# A minibinder for an Lrp/AsnC ligand binding domain

The starting design is a 70-residue minibinder that lays one strand along the edge of a target β-sheet and rests a helix on its face. The target is an Lrp/AsnC ligand binding domain-containing protein from Nitrososphaerota.

Target sequence: MNKAFVLLNVKSGYEDSIKDALKKIRGVTISHAIYGKYDFMITMESSTQDELKIDIFALRKMTGVTSTLSMIVIE

Starting binder: SDEDDEQLLFELALAAASVKLGEDIMLLVKREGNKVKIYAENDSDEVDDLFRVFRRFLESKGYEVALFRR

Modelled complex:
Amino acid sequence: MNKAFVLLNVKSGYEDSIKDALKKIRGVTISHAIYGKYDFMITMESSTQDELKIDIFALRKMTGVTSTLSMIVIE
Amino acid sequence: SDEDDEQLLFELALAAASVKLGEDIMLLVKREGNKVKIYAENDSDEVDDLFRVFRRFLESKGYEVALFRR
Repeated sequence: MNKAFVLLNVKSGYEDSIKDALKKIRGVTISHAIYGKYDFMITMESSTQDELKIDIFALRKMTGVTSTLSMIVIE
Repeated sequence: SDEDDEQLLFELALAAASVKLGEDIMLLVKREGNKVKIYAENDSDEVDDLFRVFRRFLESKGYEVALFRR
């Protein structure tokens, strides 16, 4: 199983909608809601690294997401 | 173990939280015993800031660190 941690910044006023959207994504767990310079930290799991990257790219495009830092564990 | 790798990523995320980023950045992280390799798929000044923080943090924990850019 391939795992990633993703830190997200969101535009002011989008926190609740982003939180709700994140809860609906398969393989995503919201670890914490606020971390320093970031609004969310999440964990993601997928069967392949390519699927993880696709999912991360989709996160970047969500309305209200302003930036992401993604860290993928590799073998 | 998976648990050790998760703890490492969590601690790196906490270290990264002190760095303001305006770009989307993707990193690949590999742990080989006491050695941590981090590969950036972006090449920017913000990656330099992240790597500076990560190196200090990881070396303070006793890891050997290797950092790579594309």

Binder strand 1 pairs with the target's backbone from Thr68 to Ile74. On one side of this strand, binder Met26 reaches a target helix at Lys53, Ile56 and Phe57. On the other, the binder's helix 1 covers a hydrophobic patch formed by target Phe5, Leu7, Met41 and Met71, and its Glu6 makes a salt bridge with target Lys3.

All structures and changes in binding described here come from prediction, not experiment. Each candidate is built from and compared with the template, the best design so far, which begins as the starting design.

## Strand 1 and the neighboring helix

The first candidate combines L21P, in the loop before strand 1, with V29I in the strand itself. The modelled interaction is about as strong as before. Proline at 21 touches target Tyr38, whereas leucine lay against Leu69. Ile29 keeps the backbone hydrogen bonds to target Ile72 and Ile74, and its extra carbon reaches Met71. The rearrangement brings no net gain, and neither mutation is kept.

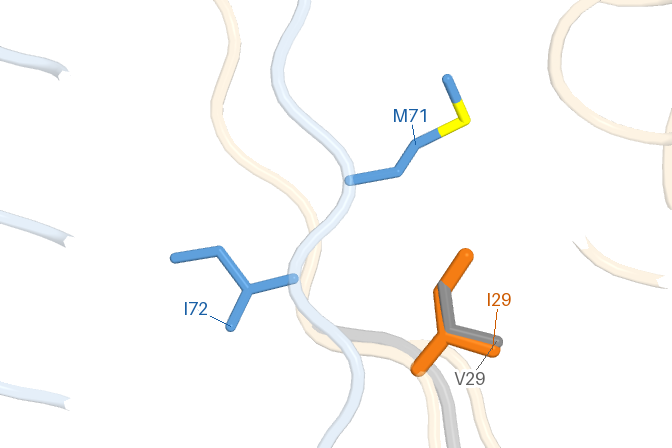
V29I beside target Met71 and Ile72, with the old side chain in gray, the new one in orange and target residues in blue. Dashes in these pictures mark polar contacts in a single prediction; some don't hold up in repeat predictions, and the text doesn't count them.

With L28W, in strand 1, the modelled interaction again holds steady. Tryptophan leans on target Ile72 and Ile74 just as leucine did, so the larger ring finds no new partner. A salt bridge from binder Glu41 to target Lys53 disappears without evident cost.

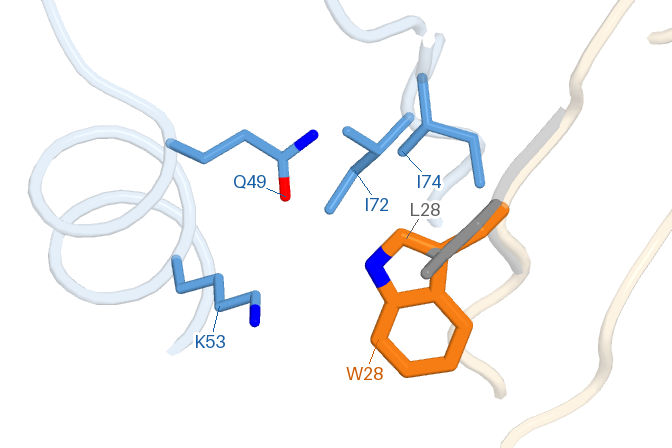
L28W with target Gln49, Lys53, Ile72 and Ile74.

Pairing A13M in helix 1 with V19E in the following loop weakens the modelled interaction. Alanine touched target Leu7, while methionine also reaches Phe5, Val6 and Met71. Position 19 stays at the fringe, near target Lys37 and Tyr38, but binder Ala17 loses its backbone hydrogen bond to Lys37. Methionine may be propping the helix away from the sheet, although the new charge could also contribute.

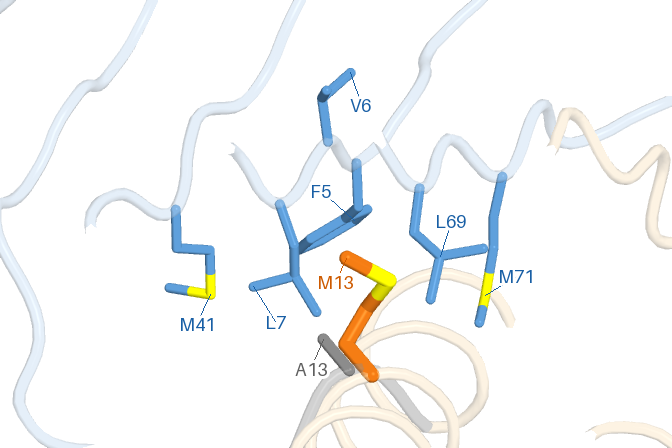
A13M among target Phe5, Val6, Leu7, Met41, Leu69 and Met71.

The modelled interaction gets weaker with I25F, at the start of strand 1. The backbone still bonds to target Thr68 and Ser70, but phenylalanine gives up the contact isoleucine made with Leu69. Binder Ala13 also parts from target Leu7. A β-branched side chain suits a strand and probably fits this spot better than a flat ring.

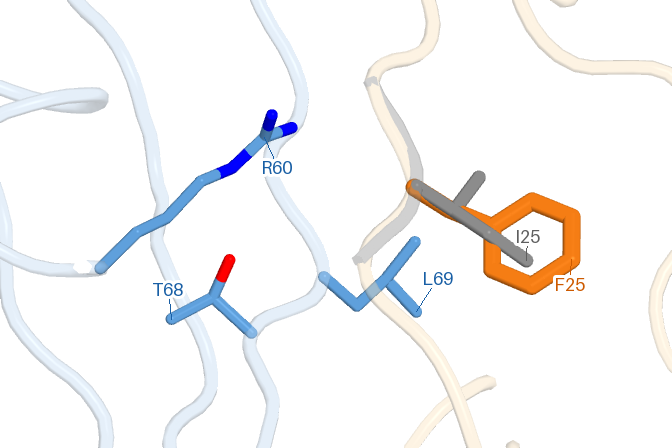
I25F near target Arg60, Thr68 and Leu69.

A17P, near the end of helix 1, leaves the modelled interaction essentially unchanged. Proline has no amide hydrogen to donate, and a backbone bond to target Tyr38 replaces the one to Lys37. The following loop settles against target Thr66 and Ser67, which may offset the loss. The starting design remains the template.

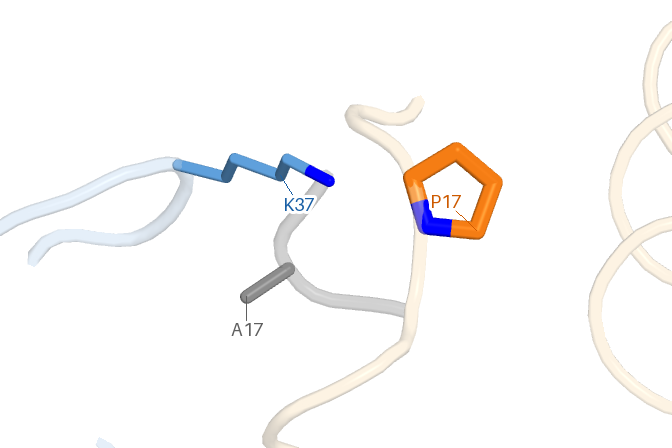
A17P near target Lys37, with the old binder laid onto the new pose.

## The margins of the interface

L28M makes little difference to the modelled interaction. The flexible methionine retains leucine's contacts with target Ile72 and Ile74 and extends to Lys53. As with tryptophan, a longer reach from this strand position earns nothing.

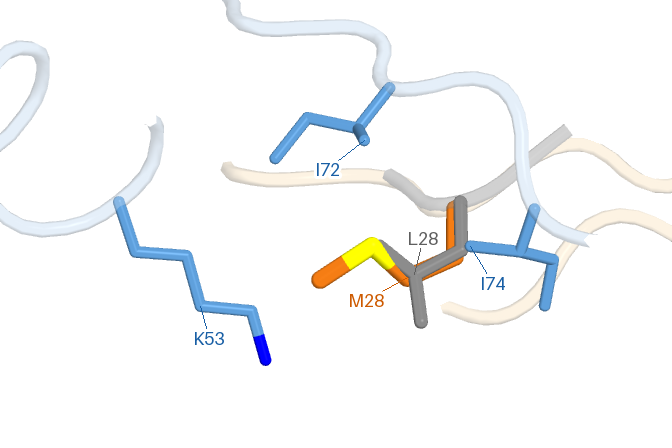
L28M with target Lys53, Ile72 and Ile74.

For F54M, in helix 2, the modelled interaction stays level. Both side chains only graze target Met71. Helix 1 adjusts, with Ala13 moving from target Leu7 to Met71, Leu14 meeting Met41 and Ala17 meeting Leu7, but these contacts yield no overall advantage.

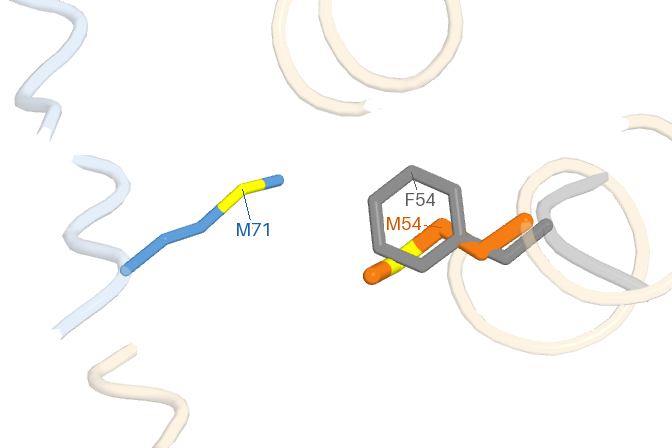
F54M next to target Met71.

E23S removes a negative charge from the loop before strand 1, and the modelled interaction is much the same. Glutamate and serine alike hardly reach target Ser67 and Thr68, so there is little to gain or lose. None of these mutations enters the template.

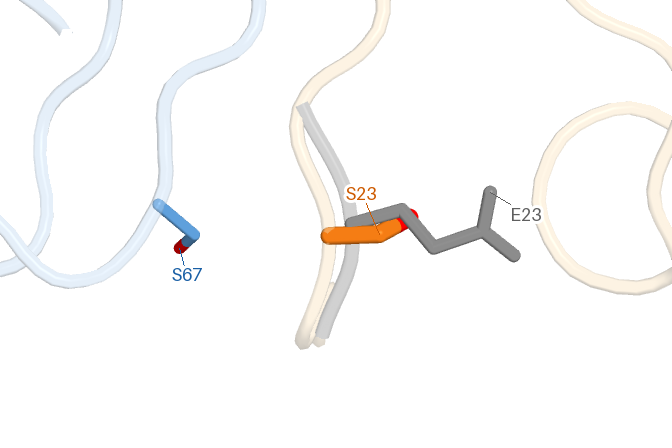
E23S near target Ser67.

## The faces of the sheet and the connecting loop

L9V, in helix 1, strengthens the modelled interaction. Leucine touched target Phe5, Met71 and Val73. The shorter valine keeps Phe5 and Val73, while binder Ala13 shifts from target Leu7 to Met71. That shift also accompanied F54M, so it is not a sufficient explanation. Possibly the smaller side chain lets the helix sit more comfortably on the sheet. This candidate becomes the template.

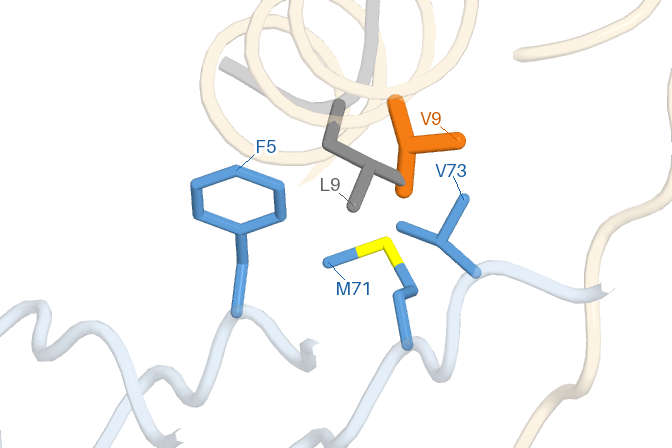
L9V against target Phe5, Met71 and Val73.

Introducing M26E into strand 1 makes the modelled interaction weaker. Methionine spanned target Lys53, Ile56, Phe57 and Ile72, whereas glutamate retains only Ile72. The salt bridge between binder Glu41 and target Lys53 goes too. Despite the nearby lysine, this is largely a hydrophobic pocket, and a carboxylate probably pays for shedding water without filling it.

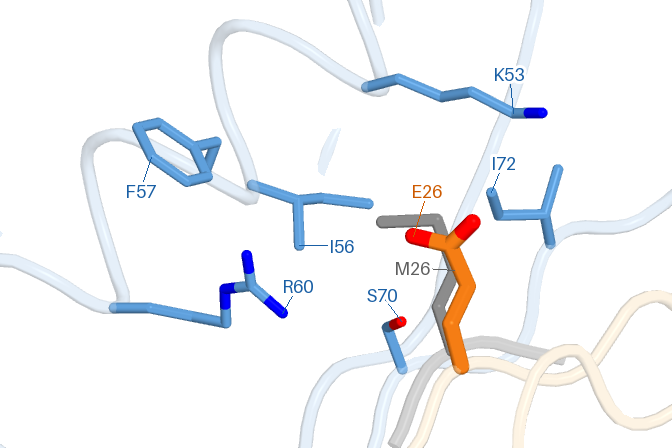
M26E with target Lys53, Ile56, Phe57, Arg60, Ser70 and Ile72.

F10E puts the same charge into helix 1, and the modelled interaction is about unchanged. Glutamate lies against target Phe5 and Met41 as phenylalanine did. Binder Ala13 and Ala17 pick up target Met41 and Leu7, respectively, while Val19 loses a backbone bond to target Tyr38. Position 10 may be exposed enough for the carboxylate to stay in water. The template keeps phenylalanine.

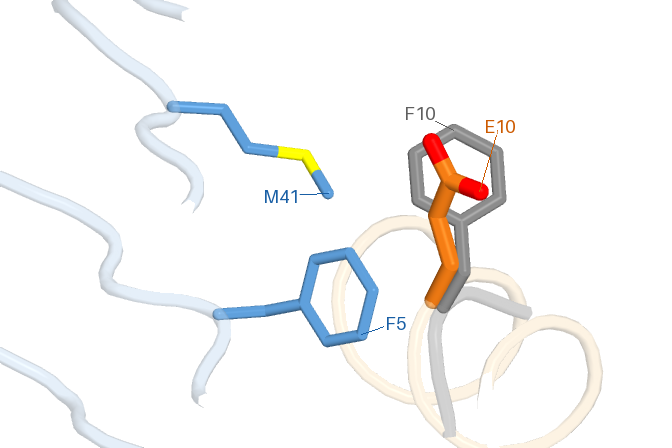
F10E beside target Phe5 and Met41.

The next candidate joins L21G in the loop with V29I in strand 1, and the modelled interaction gets stronger. In this template, Leu21 only brushes target Tyr38 and Ser67. Glycine, which can adopt backbone angles that other residues disfavor, instead hydrogen bonds through its backbone to target Asn9. Ile29 again adds a contact with target Met71. Binder Ala17 meets target Leu7, and the bond from binder Val19 to target Tyr38 is lost.

V29I brought no gain alongside L21P, but that was on another template and neither mutation is tested alone, so the credit belongs to the pair. Both join Val9 in the new template.

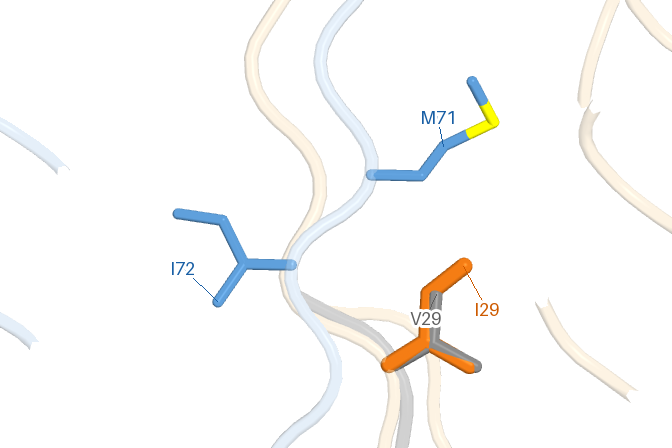
V29I beside target Met71 and Ile72.

## Helix 1 and the flanking strand

A13L, in the middle of helix 1, gives a weaker modelled interaction. Alanine touched target Met71, and leucine adds Phe5, Leu7 and Met41. In exchange, binder Leu14 loses target Met41 and binder Ala17 loses target Leu7. This single mutation supports the idea raised by A13M: a large side chain here seems to act as a wedge, making its own contacts at its neighbors' expense.

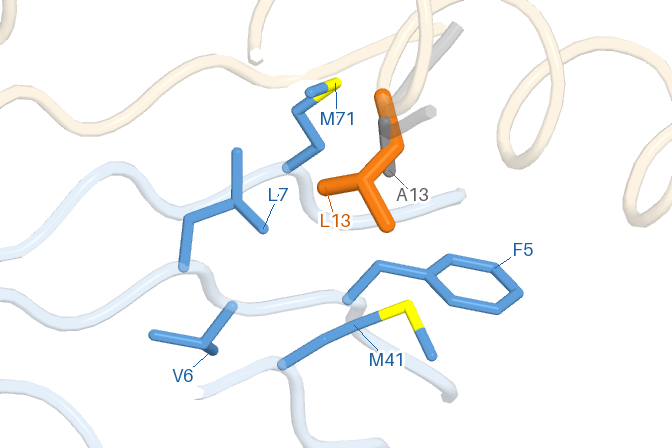
A13L among target Phe5, Val6, Leu7, Met41 and Met71.

When E6Q and L14Y are made together in helix 1, the modelled interaction weakens. Neutral glutamine reduces the salt bridge with target Lys3 to a hydrogen bond. Tyrosine touches target Ile34 instead of leucine's partner Met41, and binder Ala17 leaves target Leu7. The lost charge, the added bulk or both could be responsible.

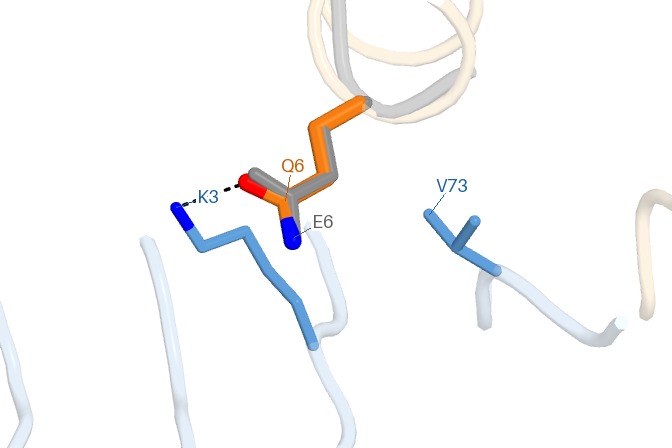
E6Q near target Lys3 and Val73.

F10W also lowers the strength of the modelled interaction. Tryptophan keeps the contacts with target Phe5 and Met41 and adds Ser31, yet binder Ala17 again separates from target Leu7. Since glutamate was tolerated here, the likely problem is size, with the indole ring disturbing how the helix sits.

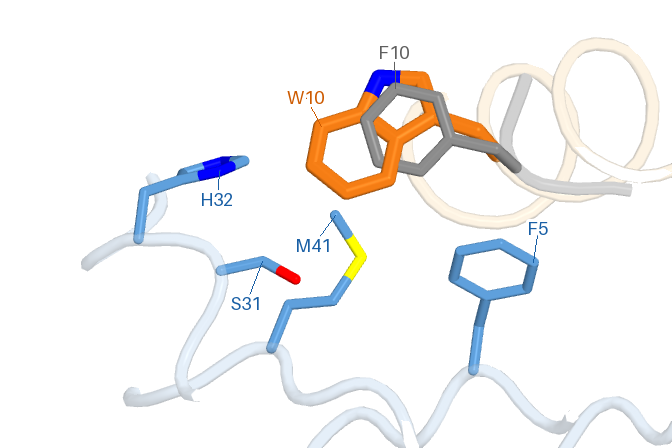
F10W with target Phe5, Ser31, His32 and Met41.

Combining F10L in the helix with L28Q in strand 1 leaves the modelled interaction about where it was. Leu10 holds target Phe5 but no longer reaches Met41. Gln28 touches target Ile72 and Ile74, where the template's leucine meets only Ile74. Unless their effects cancel, both positions accept quite different chemistry. The template is unchanged.

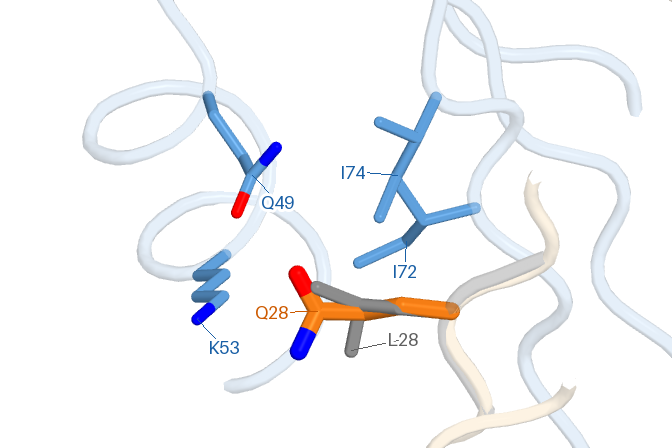
L28Q with target Gln49, Lys53, Ile72 and Ile74.

With E6G, the modelled interaction becomes weaker. Removing the side chain abolishes both the packing and the salt bridge with target Lys3, leaving only a glancing approach to Phe5. Glycine also tends to destabilize helices. Still, both candidates that lack Glu6 fare worse, which suggests that the charge pair matters.

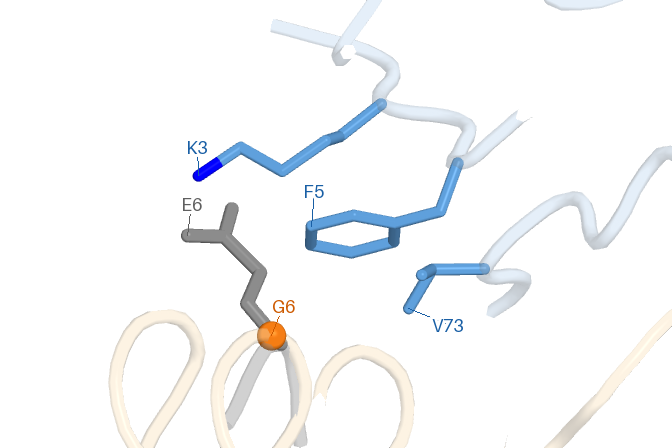
E6G near target Lys3, Phe5 and Val73.

I29Y and K30V, together at the end of strand 1, weaken the modelled interaction. Tyr29 preserves the strand pairing and the contact with target Met71, and adds Val73. Val30 still touches target Ile74 but loses lysine's contact with Glu75, including a hydrogen bond to its backbone. Binder Ala13, Ala17 and Leu27 also separate from target Met71, Leu7 and Leu69, respectively. Crowding by tyrosine and loss of the lysine are both plausible causes, and this candidate cannot distinguish them.

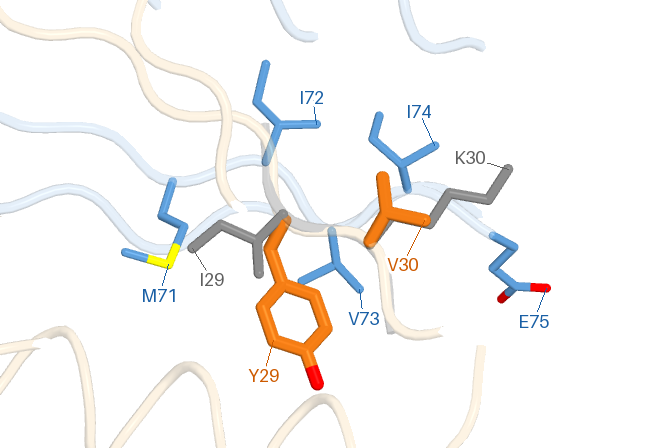
I29Y and K30V with target Met71, Ile72, Val73, Ile74 and Glu75.

## What the target wants from a binder

The best design carries L9V, L21G and V29I. Its modelled interaction is stronger than the starting design's, and its interface is predicted with confidence.

Final binder: SDEDDEQLVFELALAAASVKGGEDIMLLIKREGNKVKIYAENDSDEVDDLFRVFRRFLESKGYEVALFRR

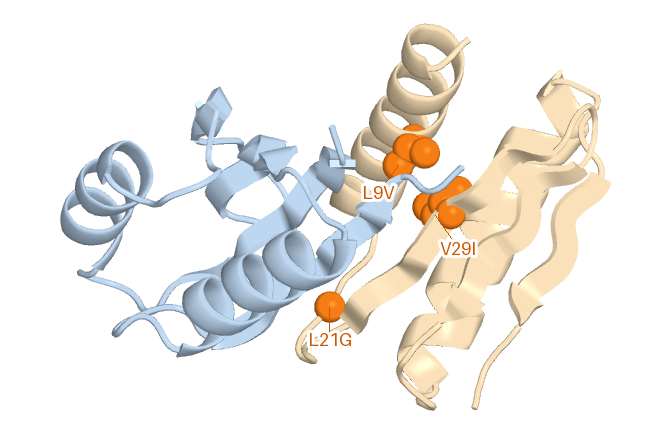
The final complex, with the target in pale blue, the binder in pale orange and the side chains that differ from the start as orange spheres.

The predictions favor a binder that extends the target's sheet, with the backbones of Ile25, Leu27 and Ile29 bonded along target Thr68 to Ile74. Aliphatic side chains at these positions cover target Leu69 and Met71, and Met26 supplies a hydrophobic side chain for the pocket at target Ile56 and Phe57. Gly21, which bonds to target Asn9, is favored in combination with Ile29.

Over the face of the sheet, the models prefer a helix with compact side chains, valine at 9 and alanine at 13. They also favor keeping the polar contacts at the rim: binder Glu6 with target Lys3 and, less certainly, binder Lys30 with target Glu75. Binder positions 23, 28 and 54 tolerate the substitutions tried, as does position 10 with anything tried short of tryptophan.

The changes to avoid, by these predictions, are glutamate at 26, an aromatic ring at 25, glycine at 6, and extra bulk at 10 or 13. On this target, a side chain that touches more residues often does so by displacing its neighbors, with no gain in predicted binding.